# Fitting a helical minibinder to MIX23

The target, protein MIX23 from Myida, offers a long helical surface where leucines and isoleucines lie among lysines, glutamines and acidic residues. The chemical problem is to cover the nonpolar patches without stripping water from polar groups that find no new partner. Every structure and change in binding described here is computed by a model, not measured.

Target sequence: MAAPTDVNANDLCPCDDILRFNKALQNFRQSDDRFIYKLNSMLPTQSFKERVNPKKECEQLFHQMVADYNSRERSIQRCIGLKKAEIHELLQKQAANKDDTSIKRDLNTATLLIKQFQKELPQELILRDRSFKLFYEKCADFYQPS

Starting binder sequence: SDDSDEIFDEAFDILTEFLDSADASSSDDDSDSDSGKDAAKFAMRLLEEIIEIFDKEYKELAKELEKRRKS

This is the structural model for those sequences.
Amino acid sequence: MAAPTDVNANDLCPCDDILRFNKALQNFRQSDDRFIYKLNSMLPTQSFKERVNPKKECEQLFHQMVADYNSRERSIQRCIGLKKAEIHELLQKQAANKDDTSIKRDLNTATLLIKQFQKELPQELILRDRSFKLFYEKCADFYQPS
Amino acid sequence: SDDSDEIFDEAFDILTEFLDSADASSSDDDSDSDSGKDAAKFAMRLLEEIIEIFDKEYKELAKELEKRRKS
Repeated sequence: MAAPTDVNANDLCPCDDILRFNKALQNFRQSDDRFIYKLNSMLPTQSFKERVNPKKECEQLFHQMVADYNSRERSIQRCIGLKKAEIHELLQKQAANKDDTSIKRDLNTATLLIKQFQKELPQELILRDRSFKLFYEKCADFYQPS
Repeated sequence: SDDSDEIFDEAFDILTEFLDSADASSSDDDSDSDSGKDAAKFAMRLLEEIIEIFDKEYKELAKELEKRRKS
């Protein structure tokens, strides 16, 4: 229902609605553009007399990027877990109600969804790797995380 | 890599074929049979193994990429 603005921890919460899931994931992935924009704008200029600590800015951005990508992974993993539990329940219902063909249809649907969720995780790795490569290109002289 | 994607796609195809086949082989009037429960347990174990193998490979790749960036 409508507690949608409590999305601070689980914007990918709609695990049963692939269209809403895909839209939420697309919105998350747009944050990669914000990281790239900030990294490209972190060069000191003459107008930034009060912006004197690029090490602190790189450190803050690094931790924000790590937190954001970890939150996205947790959201996808939560959907995988929910669908796994749903498949478990459907299998038990099928064993008890062999004549109910809707259970087979729901099983096929849930299996396709969990496969789709699983395949989004490697895409997250690709995006994460690209963002951190740019991070090191821009920030290595100021901050080297260990 | 490309090989991992193919393996996972094949594994889900095997699961799907098993679900279709097990349902068809559970013919009607043997409703008290343990064969339906055995098929459900096997399907669930297969799904869990697929997910565990994928998760392990995913986490190893994530660690390698992070290490390579930090070197």

The binder has two helices joined by a loop. Residues numbered up to 71 below are the binder's, and all higher numbers are the target's. Each round mutates the running best, initially the starting design, and is compared with it.

## Round 1

In helix 2, Glu48 rests against Lys84, Phe54 covers Gln118, Leu121 and Pro122, and Asp55 grazes Gln77. What follows from p.Glu48Ile, p.Phe54Asp and p.Asp55Ser?

Prediction: The variant ranks far worse, with no reliable placement on the target. Putting a carboxylate against leucine and proline is a plausible cause, though the other mutations may contribute.

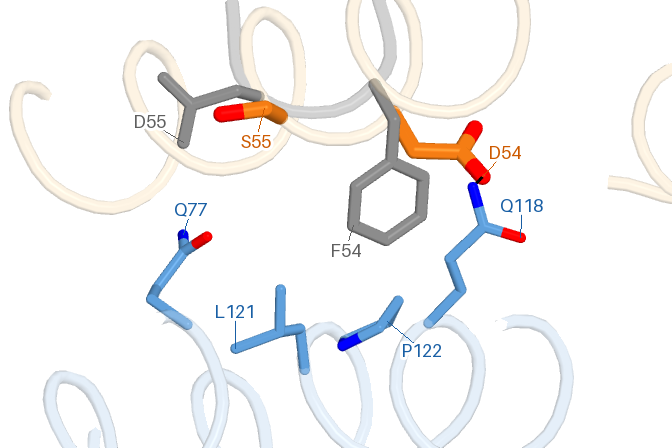
Mutations p.Phe54Asp and p.Asp55Ser near Gln77, Gln118, Leu121 and Pro122, with old side chains gray, new ones orange and target residues blue. These views use one predicted model apiece and draw its polar contacts as dashes; the discussion ignores those that don't recur across predictions.

## Round 2

Phe12, in helix 1, lies against Thr111, Ile114 and Lys115, while Glu66 in helix 2 has no lasting contact. How does p.Phe12Tyr fare with p.Phe54Asp and p.Glu66Asp?

Prediction: A much weaker binder is expected, again without a dependable pose. Suspicion falls on Asp54, which both rounds share.

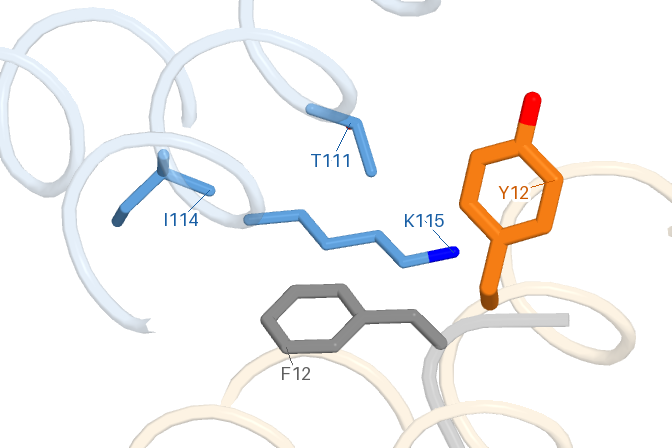
Mutation p.Phe12Tyr, overlaid on the earlier pose, beside Thr111, Ile114 and Lys115.

## Round 3

Asp9 in helix 1 pairs with Lys115 and Lys119. In helix 2, Tyr58 touches Glu73, Leu121 and Leu125, and Arg69 pairs with Asp129 while lying against Phe132 and Tyr136. What do p.Asp9Gln, p.Tyr58Trp and p.Arg69Gln do?

Prediction: Predicted binding is reduced. Trp58 keeps its neighbours and adds a hydrogen bond to the Leu121 backbone. Gln9 merely leans on Lys119, and Gln69 hydrogen-bonds to Asp129. The combined loss of salt bridges may be responsible, as may the bulkier ring.

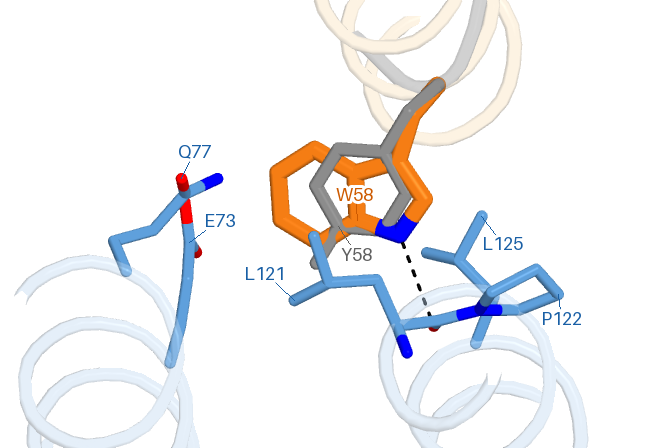
Mutation p.Tyr58Trp among Glu73, Gln77, Leu121, Pro122 and Leu125.

## Round 4

Leu47 in helix 2 meets Ile87 and Ile114, the latter also a neighbour of Phe12. What is the effect of p.Phe12Arg with p.Leu47Ile?

Prediction: This design scores below the running best. Arg12 lies on Thr111 and Leu112, Ile47 only brushes Thr111, and Ala40 and Ala43 leave Leu91. The binder seems to shift, losing nonpolar contact that new interactions from Asp5 and Phe8 do not repay.

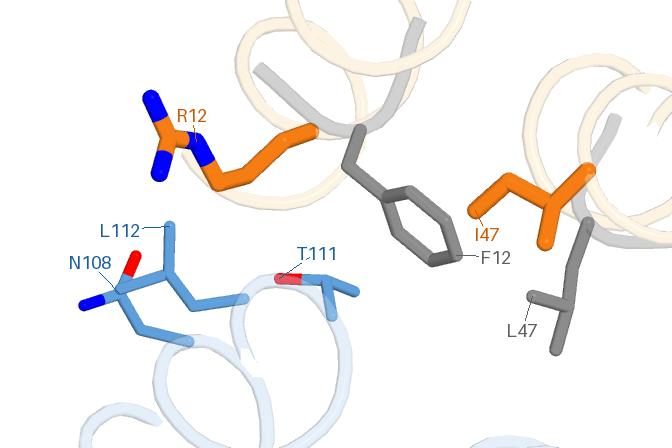
Mutations p.Phe12Arg and p.Leu47Ile near Asn108, Thr111 and Leu112, with the old binder overlaid on the new pose.

## Round 5

In helix 2, Ala43 touches Leu91 and Leu65 touches Asp129. What happens when p.Ala43Leu and p.Leu65Ile accompany p.Phe12Tyr, at the ring beside Thr111, Ile114 and Lys115?

Prediction: The combination is expected to enhance affinity and becomes the running best. Tyr12 hydrogen-bonds to Gln118, Leu43 offers Leu91 a larger nonpolar partner, and Ile65 reaches Leu125 as well as Asp129. Any of these could help.

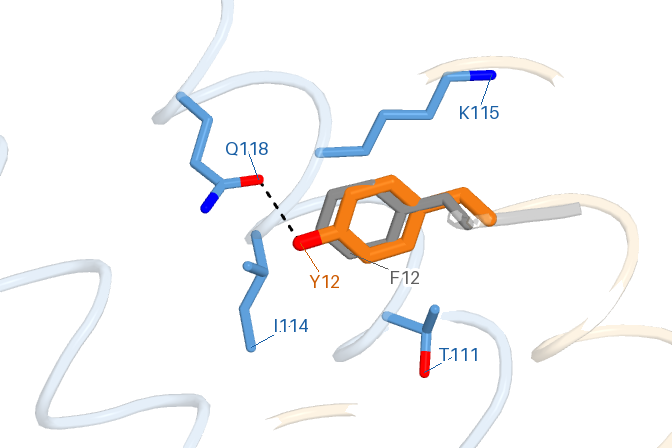
Mutation p.Phe12Tyr with Thr111, Ile114, Lys115 and Gln118.

## Round 6

Ala40 in helix 2 sits against Leu91. Tyr58 now hydrogen-bonds to Glu73 besides covering Leu121 and Leu125. How do p.Ala40Ser and p.Tyr58Gly compare?

Prediction: The pair ranks far worse, and no trustworthy pose emerges. Glycine removes the ring and tends to loosen helices, making it the likelier cause, although serine beside Leu91 may also cost something.

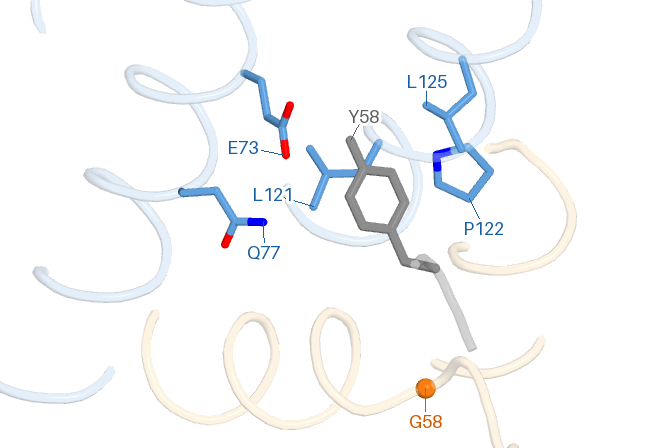
Mutation p.Tyr58Gly, overlaid on the earlier pose, near Glu73, Gln77, Leu121, Pro122 and Leu125.

## Round 7

Phe54 and Tyr58 together cover Leu121, Pro122 and Leu125. What comes of p.Phe54Leu with p.Tyr58Phe?

Prediction: The variant scores far below the running best and cannot be placed with confidence. Both replacements are hydrophobic, so the ring's shape at 54 or the hydroxyl at 58 may matter. This round cannot separate them.

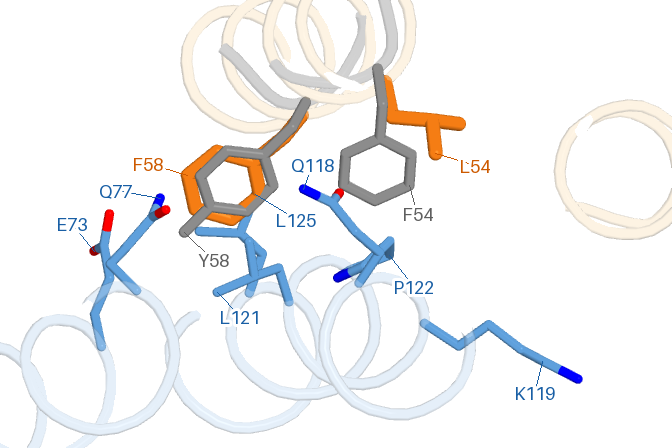
Mutations p.Phe54Leu and p.Tyr58Phe near Glu73, Gln77, Gln118, Lys119, Leu121, Pro122 and Leu125.

## Round 8

Glu48 rests on Lys84. Arg69 forms a salt bridge with Asp129 and touches Phe132, Lys133 and Tyr136. Where do p.Glu48Asp and p.Arg69Tyr leave the design?

Prediction: It is expected to be a stronger binder and takes over as the running best. The shorter Asp48 forms a salt bridge with Lys84 and a hydrogen bond with His88. Tyr69 keeps its neighbours and hydrogen-bonds to the side chain and backbone of Asp129, so charge appears dispensable there. Phe8 also gains contacts, while Tyr12 loses some. The share due to each mutation is unknown.

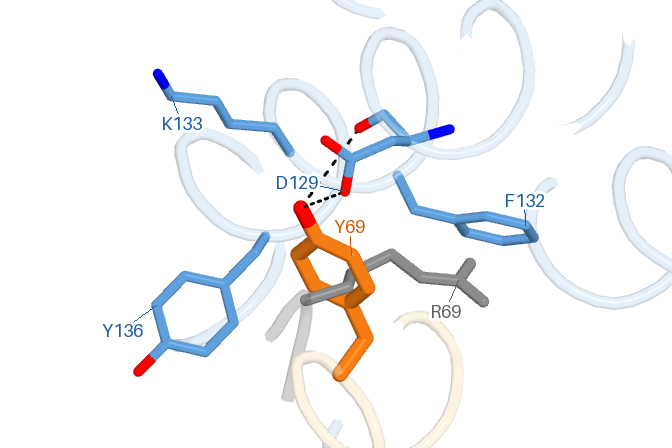
Mutation p.Arg69Tyr beside Asp129, Phe132, Lys133 and Tyr136, with the old binder overlaid on the new pose.

## Round 9

Asp2 and Ser33 lie early in their helices and Ser71 ends the chain, none in sustained contact with the target. What about p.Asp2Pro, p.Ser33Glu and p.Ser71Gln?

Prediction: Predicted binding is essentially unchanged, so the running best stays. The replacements also remain clear of the target, which probably explains the result.

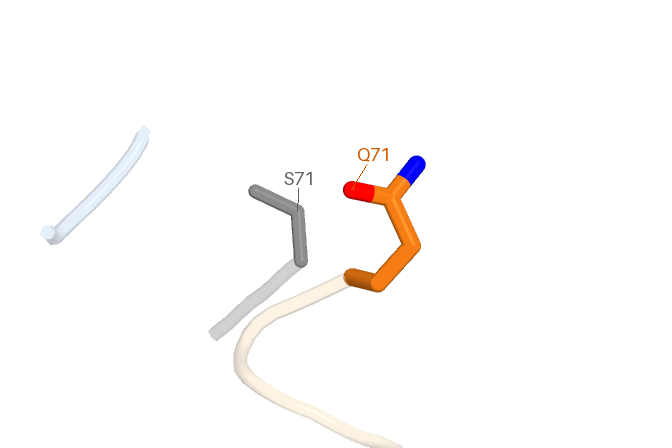
Mutation p.Ser71Gln, with no target residue near enough to draw.

## Round 10

Ser26 in the loop skims Lys98, Asp2 is free, and the Tyr58 hydroxyl now bonds to Glu73 and Arg128. What results from p.Asp2Pro, p.Ser26Ala and p.Tyr58Phe?

Prediction: The variant ranks about level and is not kept. Phe58 loses the hydrogen bonds but still touches Glu73, Leu121 and Leu125, while Ala26 settles against Lys98. The hydroxyl seems optional here, which points toward Leu54 in round 7, although the surrounding sequence differs.

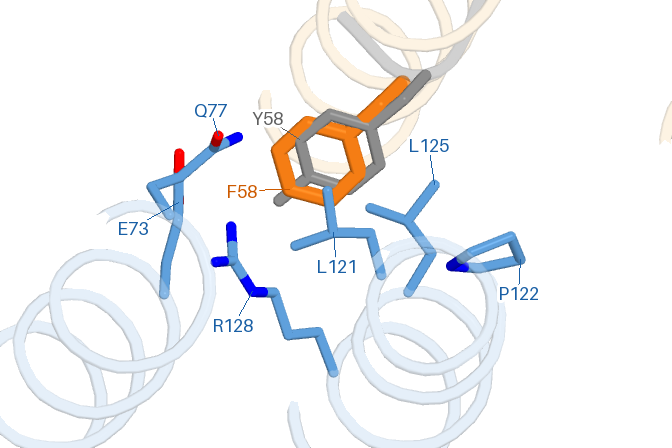
Mutation p.Tyr58Phe among Glu73, Gln77, Leu121, Pro122, Leu125 and Arg128.

## Round 11

Along helix 2, Lys37 grazes Ala95, Ile50 grazes Gln118, and Leu61 lies on Leu125. How does the design respond to p.Lys37Ile, p.Ile50Val and p.Leu61Glu?

Prediction: These mutations are expected to reduce affinity. Ile37 stays marginal, Val50 loses touch, and Ile51 parts from Ile114 and Gln118. Glu61 remains against Leu125, where a charge probably fits less well than a hydrocarbon.

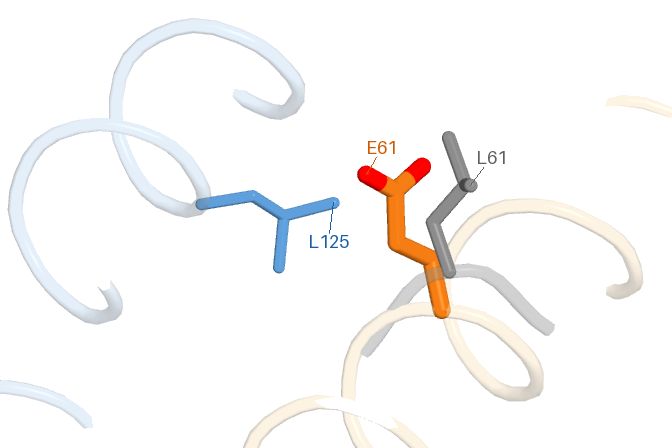
Mutation p.Leu61Glu beside Leu125.

## Round 12

Phe8 in helix 1 lies across Lys115, Gln118 and Lys119, and Ile50 just reaches Gln118. What do p.Phe8Ala and p.Ile50Arg bring?

Prediction: The design ranks worse. Neither new residue holds a contact, and Asp9 loses its salt bridge with Lys115. Alanine may be too short for this patch, but Arg50 could share the responsibility.

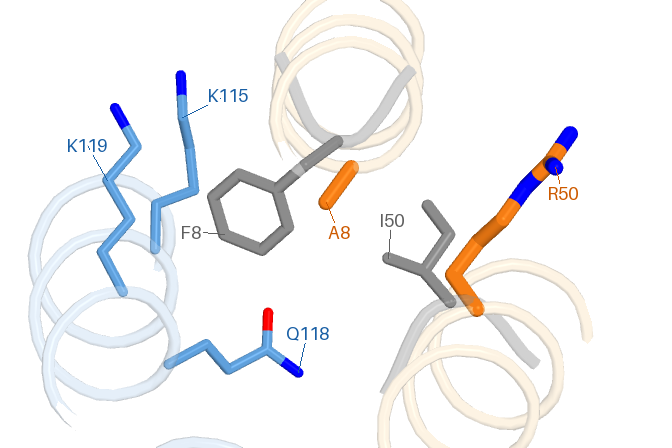
Mutations p.Phe8Ala and p.Ile50Arg near Lys115, Gln118 and Lys119.

## Round 13

Met44 in helix 2 spans His88, Leu91 and Gln92, while Ser71 has no steady partner. How do p.Met44Ile and p.Ser71Gln fare?

Prediction: The variant scores about the same, leaving the running best in place. Ile44 gives up Gln92 but keeps His88 and Leu91, suggesting that a shorter hydrophobic side chain can serve. Elsewhere, Asp23 gains a hydrogen bond to Gln94.

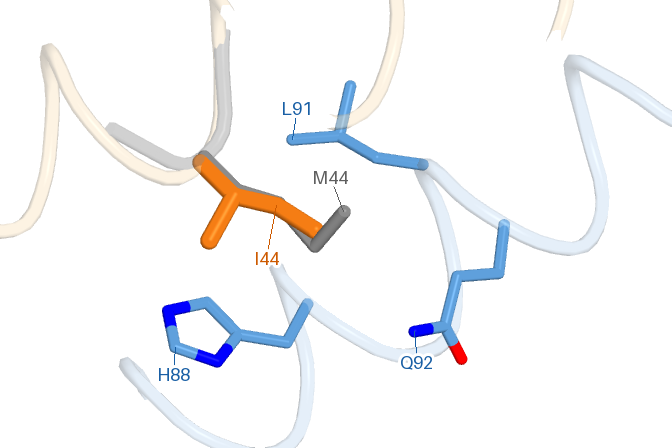
Mutation p.Met44Ile with His88, Leu91 and Gln92.

## Round 14

Phe8 covers Lys115, Gln118 and Lys119. In helix 2, Gly36 is just within reach of Ala95 and Ala40 touches Leu91. What follows from p.Phe8Gln, p.Gly36Arg and p.Ala40Lys?

Prediction: Predicted binding holds roughly steady, and nothing is carried forward. Gln8 hydrogen-bonds to Gln118, and Lys40 stretches over Leu91, Gln92 and Ala95. Arg36 bonds to the Ala95 backbone but approaches the similarly charged Lys98. Gains and losses may cancel.

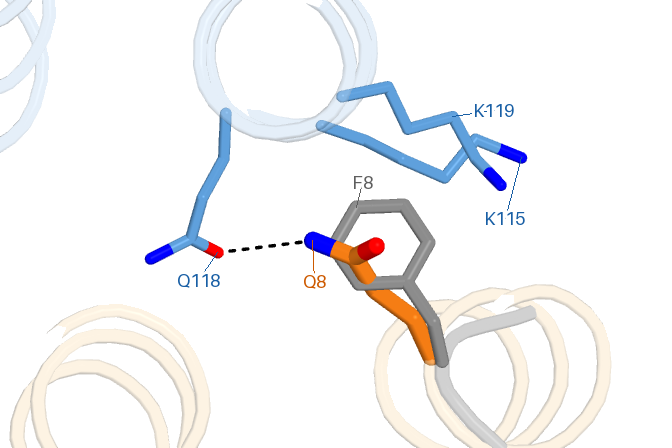
Mutation p.Phe8Gln near Lys115, Gln118 and Lys119.

## Round 15

Leu19 in helix 1 rests on Thr111. Lys37 brushes Ala95, and Lys70 in the tail brushes Pro145 and Ser146. What is the effect of p.Leu19Ser, p.Lys37Leu and p.Lys70Ser?

Prediction: The result is expected to be a weaker binder. Ser19 trades Thr111 for a hydrogen bond to Gln94, Leu37 and Ser70 make only glancing contact, and Phe8 comes away from the target. Helix 1 may sit less snugly without the leucine.

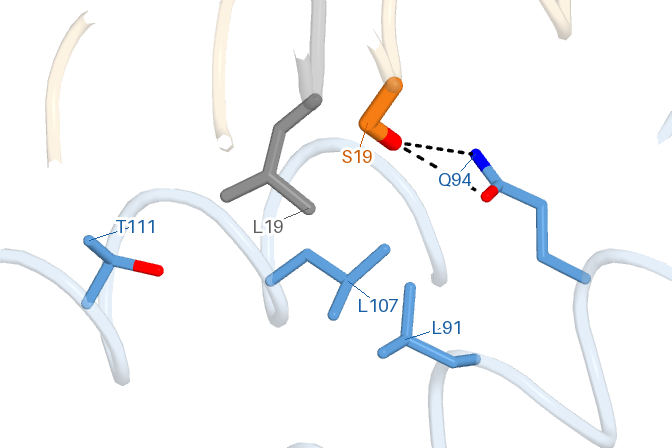
Mutation p.Leu19Ser near Leu91, Gln94, Leu107 and Thr111.

## Round 16

Gly36 skims Ala95, and Ala62, further along helix 2, skims Leu125 and Arg128. How do p.Gly36Tyr and p.Ala62Ser compare with the running best?

Prediction: They score below it. Tyr36 lies against Ala95 and Lys98, and Ser62 hydrogen-bonds to Arg128, while the bonds from Tyr58 to Arg128 and from the Ile51 backbone to Gln118 disappear. Similar losses are tolerated in round 10, so the contacts do not clearly explain this result.

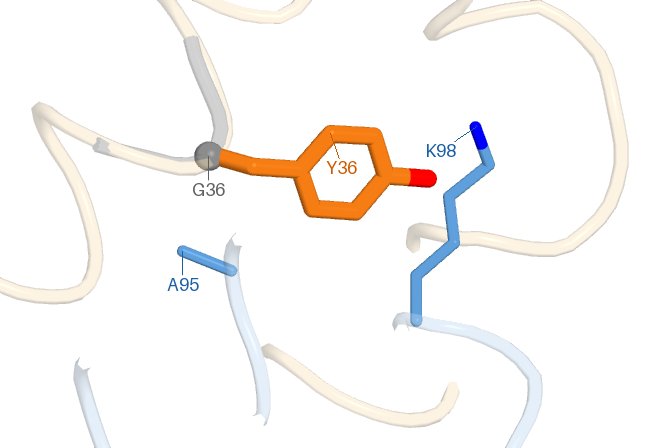
Mutation p.Gly36Tyr beside Ala95 and Lys98.

## The best design and what MIX23 asks of a binder

The design from round 8 is the best overall. It carries p.Phe12Tyr, p.Ala43Leu, p.Glu48Asp, p.Leu65Ile and p.Arg69Tyr, ranks better than the start, and has a confidently predicted interface.

Final binder sequence: SDDSDEIFDEAYDILTEFLDSADASSSDDDSDSDSGKDAAKFLMRLLDEIIEIFDKEYKELAKEIEKRYKS

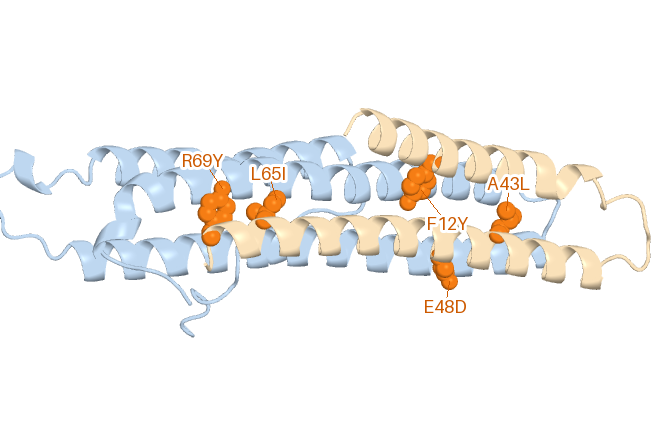
The final complex, with the target pale blue, the binder pale orange and side chains that differ from the start as orange spheres.

The predictions favor a nonpolar stripe along helix 2: Leu43 and Met44 or Ile44 against Leu91, Leu47 against Ile87, Ile51 against Ile114, and Leu61 and Ile65 against Leu125. Position 58 suits tyrosine or phenylalanine. Phe54 appears worth keeping, since every variant replacing it loses its pose, although its own contacts come and go and are not evident in the final model.

Where the target is polar, the predictions favor matched partners: Asp48 for Lys84 and His88, Asp9 for Lys115, Tyr12 for Gln118, and Tyr69 for Asp129 and the neighbouring rings. Helix 1 also seems to benefit from Leu19 and from a side chain at 8 long enough to reach Gln118.

They weigh against acids at 54 or 61, arginine at 12, glycine at 58, and small residues at 8 or 19. Because mutations always come in groups, each of these preferences remains an inference.